# Mutating a minibinder against a Mollicutes HIT family protein

The target, a HIT family protein from Mollicutes: MDCIFCKIINNEIPSYKVYENDSVYSFLDIQPASEGHCVVIPKKHFKNFSECDDKYLQEIAIAKKQIVKILKDKLDPKGFNYLSNQEAIAGQSVFHYHEHIIPKYKENEGFNLSANRVEMKDVQSVYESLK

The starting minibinder, 81 residues long: GLSDLSRPEKVVKALEYVANVDEEFARDAEEEPEAVRDILSLLPRFQLEVFRKKLEKYLAEHPDSEGVRKQREIVEELLAQ

Predicted starting complex, target first:
């Protein structure tokens, strides 16, 4: 497998490990948006969230809670953002499903949310399209 | 080119270099040495040290590889800082 995250799991690329169990591996992002920014991945290769088996999605969710406990205890952040990018247009650079845990310490520092709103259908029309 | 990569793409490329020591990846260091230096500078020291060991192992088996020798030179310079 030529996936760099698979190689991290197999110790072919060294990492700063934060958490590991039978199904999940987590390591510090080497270009963090904030102190303690880490990546959480399944130990089996799935391209993105949509392709990830439900069992691994469950294990990822459980592991994220444990990792948050570690980060709260050791770094005392004031909040967190959780992010998973799917497809290159949404910012996915490694095509192994991964979740970011990004600690927040102060407003307007680290990772900041914004939206560039464009013209769109009204909410009722969108709702009708989903039926 | 390599200089046009975004920062996240450069990080991915840097990790690909660490994972894959061969003539194909090494060609970048022959063709765009300054871009390769910029990319590798994104790696923490411990990853550069692992990469150095892999490059040395490759060169022991392929002593005439110009690209891998250039990769090692860049890594040595970065570790010397």
């Amino acid at each position: 497998m030529d996936c760099i995250f698979c190689k991290i799991i197999n110790n072919e690329i060294p990492s700063y490990k934060v958490y590991e169990n039978d199904s999940v591996y987590s390591f510090l992002d080497i270009q963090p948006a904030s102190e303690g920014h880490c990546v959480v991945i399944p130990k089996k290769h799935f391209k993105n969230f949509s392709e990830c088996d439900d069992k691994y999605l469950q294990e990822i969710a459980i592991a994220k809670k444990q990792i948050v406990k570690i980060l709260k205890d050791k770094l005392d952040p004031k909040g967190f953002n959780y992010l998973s990018n799917q497809e290159a247009i949404a910012g996915q650079s490694v095509f192994h499903y991964h979740e970011h845990i990004i600690p927040k310490y102060k407003e307007n520092e680290g990772f900041n949310l914004s939206a560039n709103r464009v013209e769109m259908k009204d909410v009722q029309s969108v709702y009708e399209s989903l039926k | 080119g390599l200089s046009d990569l975004s920062r996240p793409e450069k990080v991915v490329k840097a990790l690909e270099y660490v994972a894959n020591v061969d003539e194909e990846f090494a060609r970048d260091a022959e063709e765009e040495p300054e871009a390769v230096r910029d990319i590798l500078s994104l790696l923490p020291r411990f990853q550069l040290e692992v990469f150095r060991k892999k490059l040395e192992k490759y060169l022991a088996e392929h002593p005439d590889s110009e690209g891998v020798r250039k990769q090692r030179e860049i890594v040595e310079e970065l570790l010397a800082q």

The site combined target Ile4 and Lys7, in helix, with loop residues Glu12 to Tyr16, Ile30, Gln31, Ser93 and Val94. Binder helix 1 lay against the three isoleucines, the end of helix 3 and the following loop met Gln31 and Ile30, and helix 4 covered the stretch around Pro14.

All structures and rankings here were predicted, and none was tested by experiment. Each step mutated the binder and was compared with the running best, which changed only when a variant ranked better.

## Helix 1 and helix 4

Step 1 introduced Glu16Gln/Val18Ile, and predicted affinity rose. On helix 1, position 16 only grazed target Ile4 and position 18 only grazed target Ile13, both before and after. Removing a charge or adding a little hydrophobic bulk may have helped, but the contacts did not explain the gain. Both mutations entered the running best.

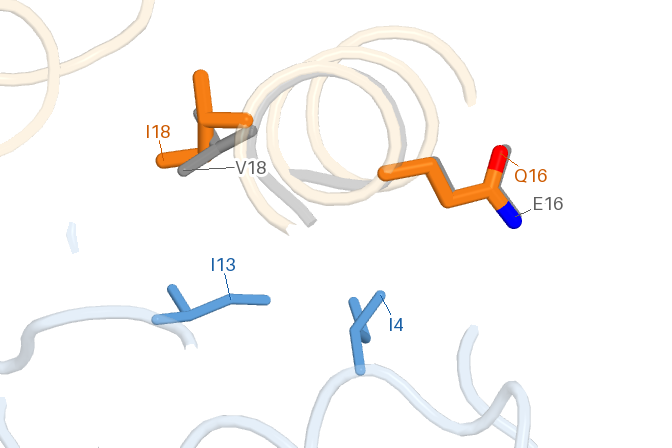
Glu16Gln and Val18Ile near target Ile4 and Ile13, with old side chains in gray, new ones in orange and target residues in blue. These views use one predicted model apiece and draw its polar contacts as dashes; the description keeps to bonds found in a majority of the models.

Step 2, Arg7His/Gln16Trp/Lys54Asn, ranked worse. His7 kept the hydrogen bond to target Gln31, Trp16 spread over target Asp2, Cys3 and Ile4, and Ile18 settled against target Ile13. Asn54, however, lost the lysine's hydrogen bond to the target's Glu12 backbone. The added packing evidently did not offset the costs, which could not be assigned to any one mutation.

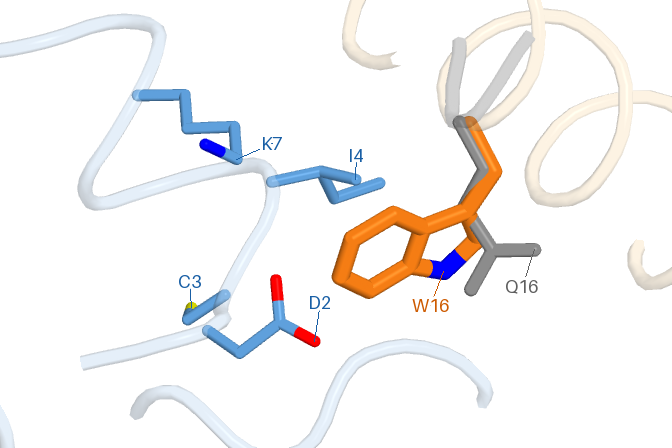
Gln16Trp beside target Asp2, Cys3, Ile4 and Lys7.

In step 3, Phe46Trp/Gln47Met was predicted to weaken binding greatly. Trp46 still covered target Pro14, Ser15 and Tyr16, and added a hydrogen bond to Tyr16. Met47 lay against target Pro14 and Ile30, but its nonpolar side chain could not replace glutamine's hydrogen bond to the Pro14 backbone. Binder Pro44 also left Tyr16. The missing bond or the larger ring may have unsettled this patch.

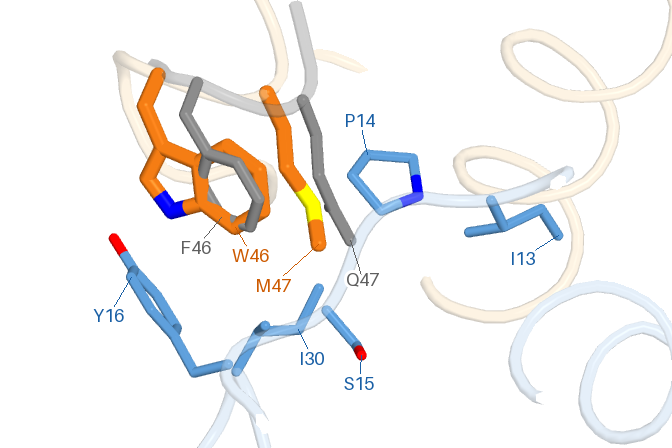
Phe46Trp and Gln47Met with target Pro14, Ser15, Tyr16 and Ile30.

## The isoleucine patch and its borders

The calculation strongly disfavored Leu15Phe/Leu43Ile in step 4. Leu15 had rested on target Ile4 and Ile13, while loop residue Leu43 had only brushed target Ile30. The variant could not be placed reliably on the target. A rigid ring may fit poorly between those isoleucines, although the loop mutation could also have contributed.

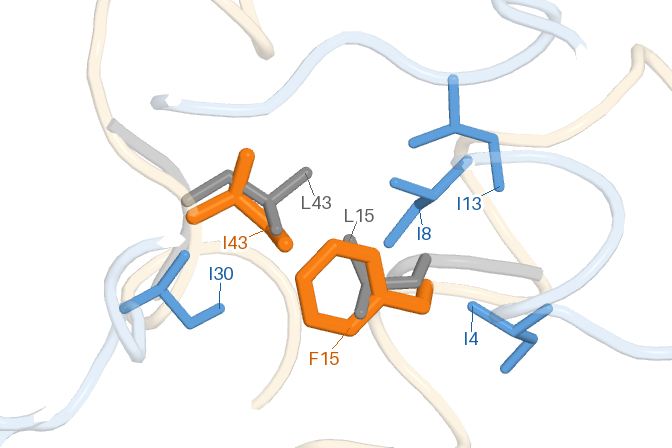
Leu15Phe and Leu43Ile near target Ile4, Ile8, Ile13 and Ile30.

Step 5 tried Pro8Val/Asn20Gln, which left predicted affinity about level and was not kept. Old and new side chains alike made only glancing contact, position 8 with target Ser93 and position 20 with target Lys7. Binder Val12 lost its packing on Ser93 without an evident penalty.

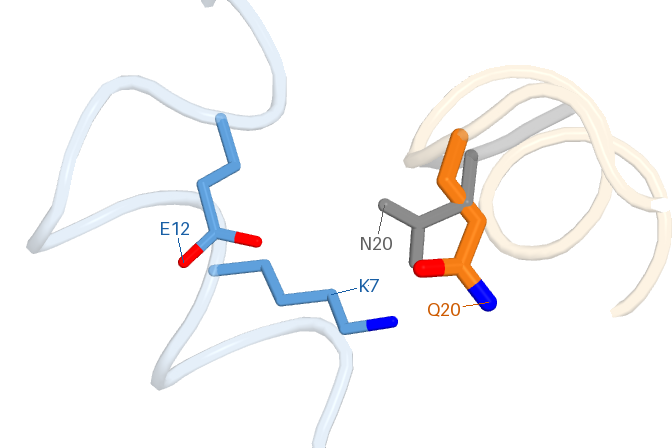
Asn20Gln near target Lys7 and Glu12.

With Leu15Tyr/Leu42Tyr/Phe46Pro in step 6, predicted affinity fell steeply, and no dependable bound structure emerged. The mutations struck three places at once: Leu15 on the target isoleucines, Leu42 with its backbone hydrogen bond to target Gln31, and Phe46 on target Pro14 to Tyr16. Bulky tyrosines could have crowded the interface, and proline could have distorted helix 4.

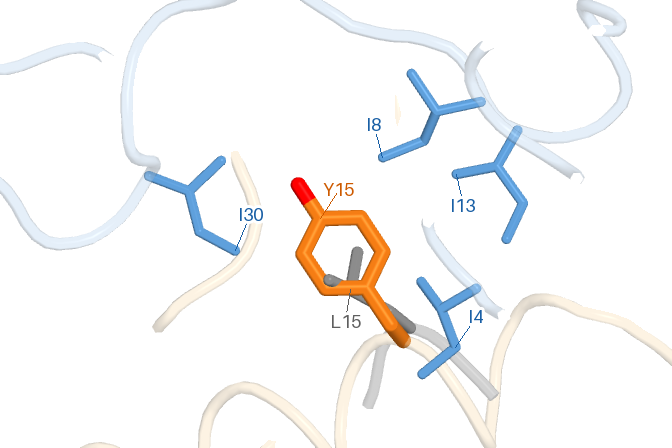
Leu15Tyr among target Ile4, Ile8, Ile13 and Ile30.

Step 7 made the single mutation Arg7Ser, which ranked worse. Arginine had reached from helix 1 to form a hydrogen bond with target Gln31, whereas serine made no lasting contact. Serine can donate such a bond too, so the likely problem was its short reach.

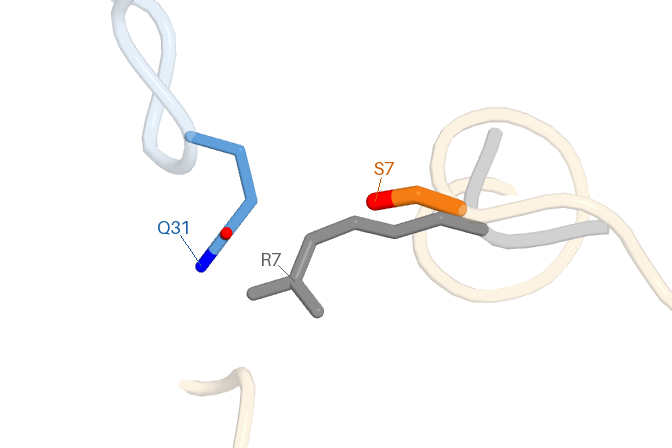
Arg7Ser opposite target Gln31.

Leu15Asn/Leu42Glu, in step 8, was predicted to weaken binding severely. The model found no convincing way to dock it. Asparagine is close to leucine in size, but would bring a polar amide against target Ile4 and Ile13. Glutamate could in principle keep the backbone bond to target Gln31, yet would add a charge at the interface. Either might be costly to bury.

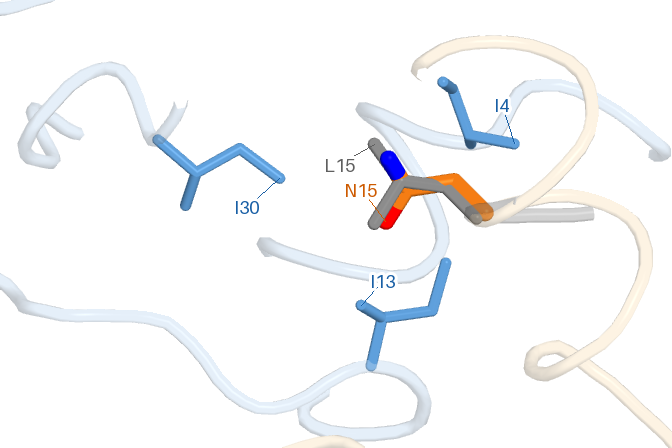
Leu15Asn, laid onto the earlier design's pose, with target Ile4, Ile13 and Ile30.

## Around target Pro14 and Ser93

Step 9 made another single mutation, Val50Phe, and predicted affinity rose. Both side chains packed from helix 4 onto target Pro14. Aromatic rings stack well against proline, and the broad face of phenylalanine probably covered it better. Binder Lys54 lost its hydrogen bond to the target's Glu12 backbone, so that bond appeared dispensable here. Phe50 joined the running best.

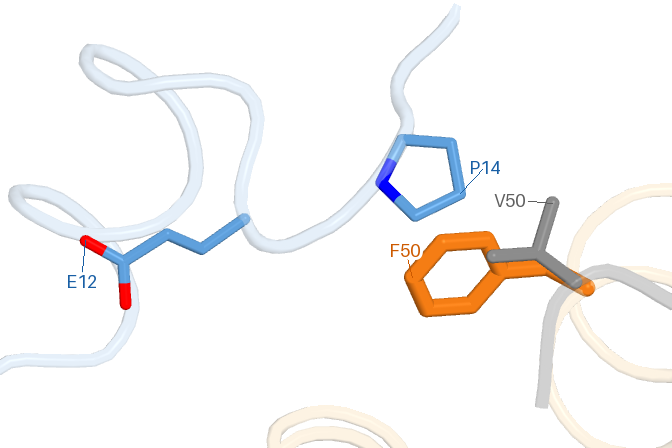
Val50Phe with target Glu12 and Pro14.

Step 10, Phe46Ile/Phe50Met, ranked far worse and gave no trustworthy placement. It removed both rings that had lain on target Pro14, one of which also covered Ser15 and Tyr16. The replacements were still hydrophobic, suggesting that shape mattered here as well as greasiness.

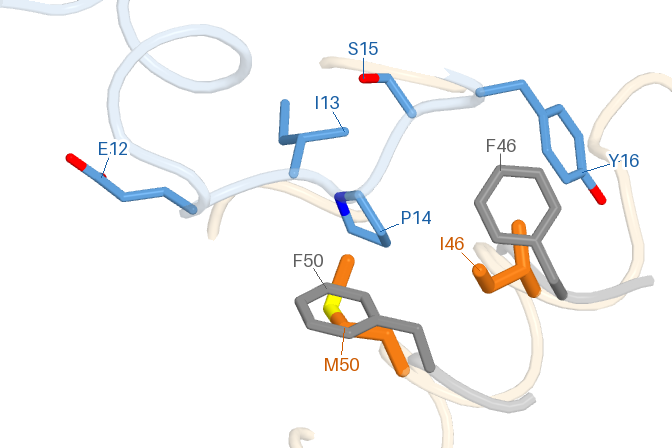
Phe46Ile and Phe50Met along target Glu12 to Tyr16.

Predicted affinity dropped sharply in step 11 with Pro8Leu/Val12Gly. Leu8 gained firm contact with target Ser93, but Gly12 hardly reached target Ile4, where valine had packed on both. Binder Pro44 also slipped off target Tyr16. Glycine probably left a gap, and its flexibility may have loosened helix 1.

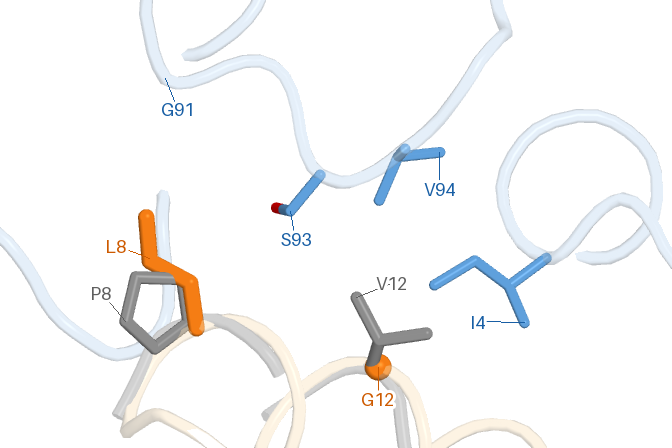
Pro8Leu and Val12Gly near target Ile4, Ser93 and Val94.

Step 12 combined Val12Ile/Ala19Leu/Phe50Glu and was heavily disfavored by the calculation. Ile12 kept target Ser93 but traded Ile4 for Val94. Leu19 met target Lys7 and Ile13, as alanine had. Glu50 still touched target Pro14, though a carboxylate is a poor partner for that nonpolar ring. This mismatch was a plausible cause, as was crowding along helix 1.

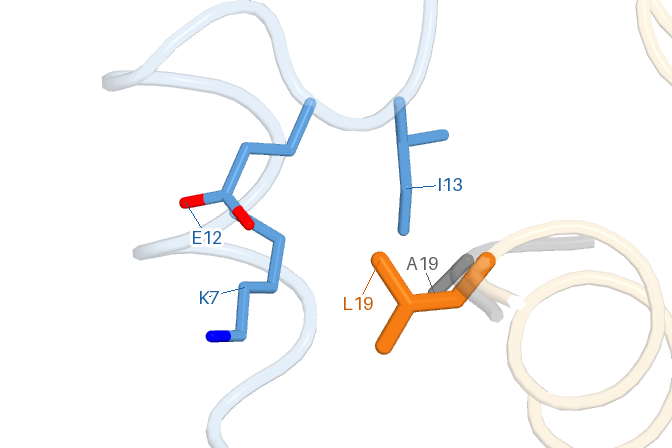
Ala19Leu beside target Lys7, Glu12 and Ile13.

In step 13, Phe46Pro/Gln47Ser/Lys54Ile ranked much worse. Pro46 kept only a faint contact with target Tyr16, and Ser47 lost the hydrogen bond to the target's Pro14 backbone. Ile54 gave up an already marginal contact with target Glu12, and binder Leu15 came away from target Ile13. The short side chains at 46 and 47 seemed to leave helix 4 with little grip.

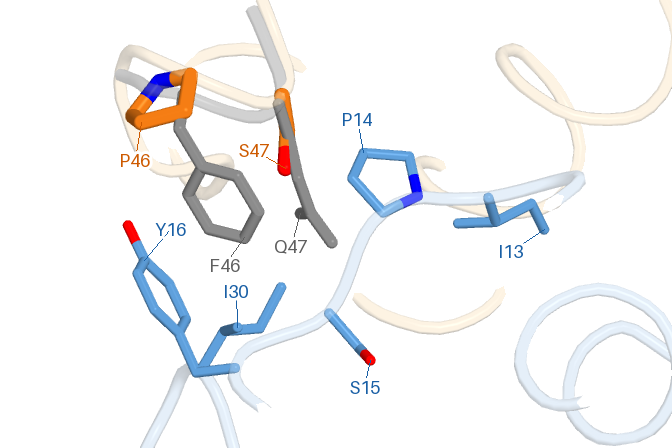
Phe46Pro and Gln47Ser facing target Pro14, Ser15, Tyr16 and Ile30.

## Around target Ile30 and Gln31

Step 14 brought in Arg7Tyr/Leu15Ala, and predicted affinity fell a long way. Tyr7 preserved the hydrogen bond to target Gln31 and added packing there. Ala15 still reached target Ile4 but no longer Ile13, while binder Val11 lost target Ile30 and binder Pro44 lost target Tyr16. Alanine probably underfilled the hydrophobic patch, with effects spreading across the interface.

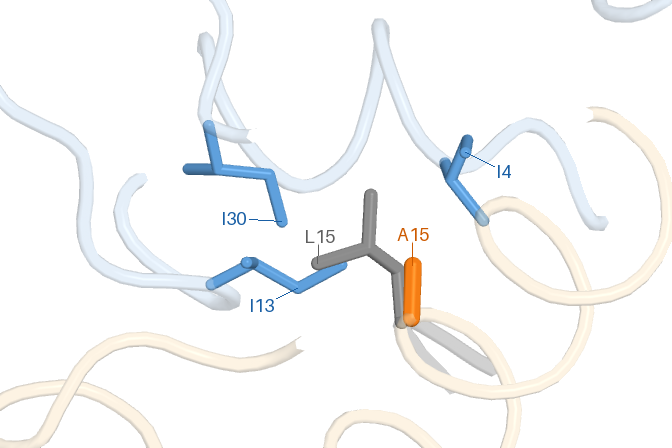
Leu15Ala with target Ile4, Ile13 and Ile30.

The calculation strongly disfavored step 15, Val11Tyr/Phe50Ile, and the position of the binder became uncertain. Val11 had nestled against target Ile30 and Gln31, where tyrosine may have been too large. Ile50 also removed the aromatic ring from target Pro14, so the two effects could not be separated.

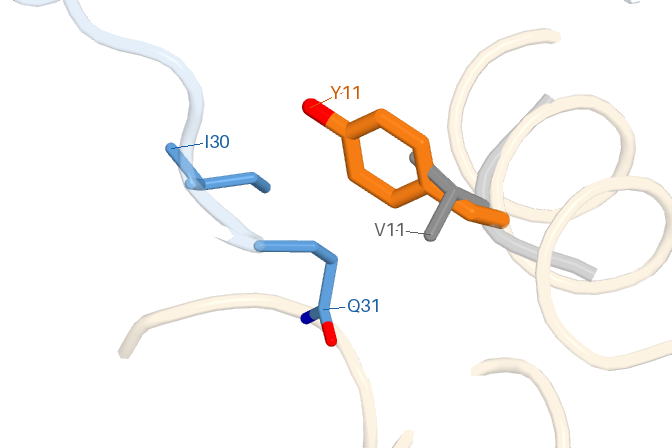
Val11Tyr next to target Ile30 and Gln31.

Step 16, Asn20Glu/Pro44Ala, ranked about the same, and the running best stood. Glu20 formed no stable contact, despite the opposite charge on nearby target Lys7. Ala44 kept target Tyr16 but lost Ile30, which binder Gln47 picked up, perhaps in compensation.

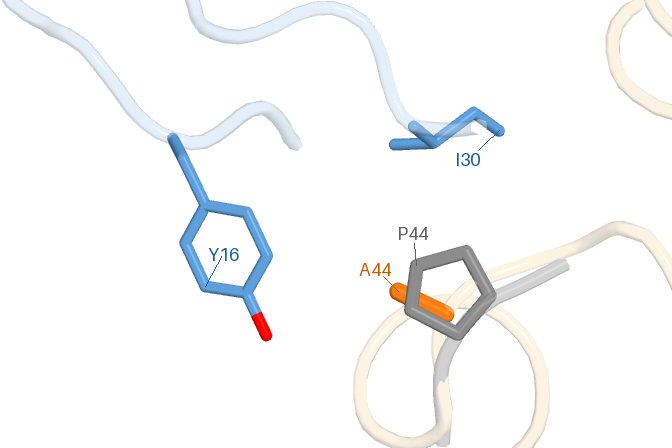
Pro44Ala beside target Tyr16 and Ile30.

## Helix 4 and the Pro14 to Tyr16 stretch

In step 17, Phe25Ser/Phe46Met/Gln47His was predicted to strengthen binding. Position 25, on helix 2, had no regular target contact in either form. Flexible Met46 covered target Pro14, Ser15 and Tyr16, as phenylalanine had. His47 retained the hydrogen bond to the Pro14 backbone while also packing on Pro14 and Tyr16. A ring that also donates a hydrogen bond may suit this spot, though no mutation was tested alone. All three passed into the running best.

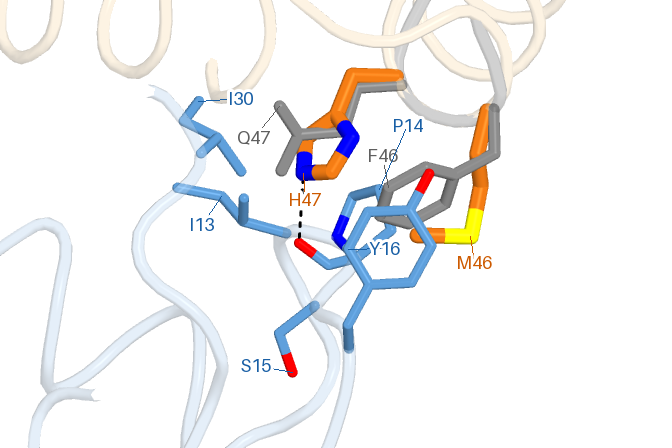
Phe46Met and Gln47His against target Pro14, Ser15, Tyr16 and Ile30.

Step 18, Leu15Tyr/Met46Ile/Phe50Trp, ranked far worse. Tyr15 added target Ile8 to leucine's partners, Ile4, Ile13 and Ile30, and Trp50 extended from target Pro14 to Glu12 and Ile13. Ile46 held only target Tyr16, losing Pro14 and Ser15. Branched isoleucine probably lacked methionine's reach, and the larger rings may have touched more while fitting less well.

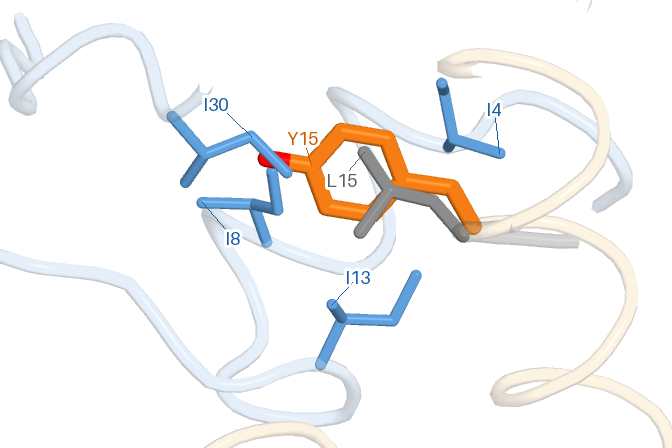
Leu15Tyr surrounded by target Ile4, Ile8, Ile13 and Ile30.

With Gln16Ala/Phe50Lys in step 19, predicted affinity fell steeply, and the complex could not be modelled with confidence. Gln16 had only skimmed target Ile4, so the likelier cause was exchanging the ring on target Pro14 for a flexible, charged lysine.

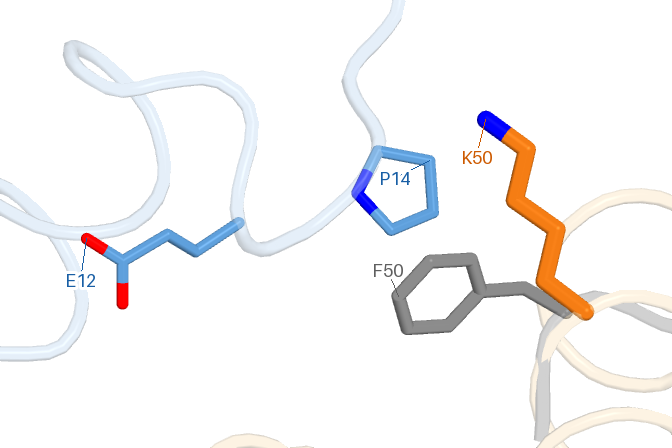
Phe50Lys, laid onto the earlier design's pose, near target Glu12 and Pro14.

## What the target wants from a binder

The best design overall came from step 17: GLSDLSRPEKVVKALQYIANVDEESARDAEEEPEAVRDILSLLPRMHLEFFRKKLEKYLAEHPDSEGVRKQREIVEELLAQ

It carried Glu16Gln/Val18Ile/Phe25Ser/Phe46Met/Gln47His/Val50Phe, ranked far better than the start and had a confidently predicted interface.

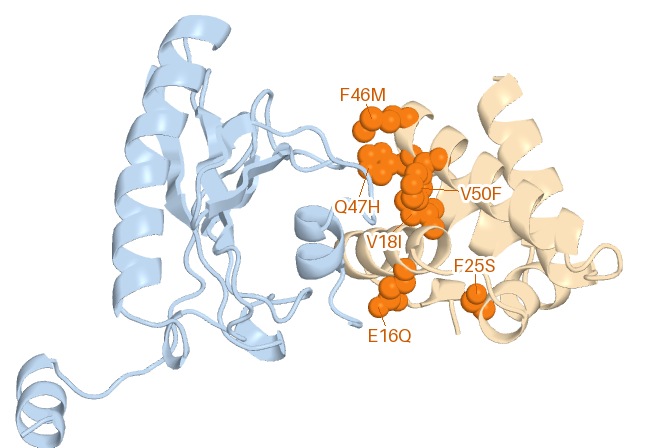
The final complex, with the target in pale blue, the binder in pale orange and side chains that differ from the start as orange spheres.

On helix 1, the predictions favored compact aliphatic side chains: Val11 on target Ile30 and Gln31, Val12 on target Ile4 and Ser93, and Leu15 among target Ile4, Ile13 and Ile30. Every variant that replaced one of these ranked far worse, though each also carried other mutations. Target Gln31 was served by the backbone of binder Leu42 and by Arg7, whose long donor side chain was favored over serine.

On helix 4, the predictions favored methionine or phenylalanine at 46 to span target Pro14 to Tyr16, and histidine or glutamine at 47 to bond with the Pro14 backbone. Phenylalanine at 50, lying on that same proline, was the only gain traced to a single mutation. Binder positions 8, 20 and 44 tolerated some change.

The calculations argued against charged or polar groups on the hydrophobic patches, glycine at 12, proline or isoleucine at 46, and oversized rings at 11, 15, 46 or 50. Extra contacts alone did not raise predicted affinity, and the favored designs kept both helices closely fitted to the target.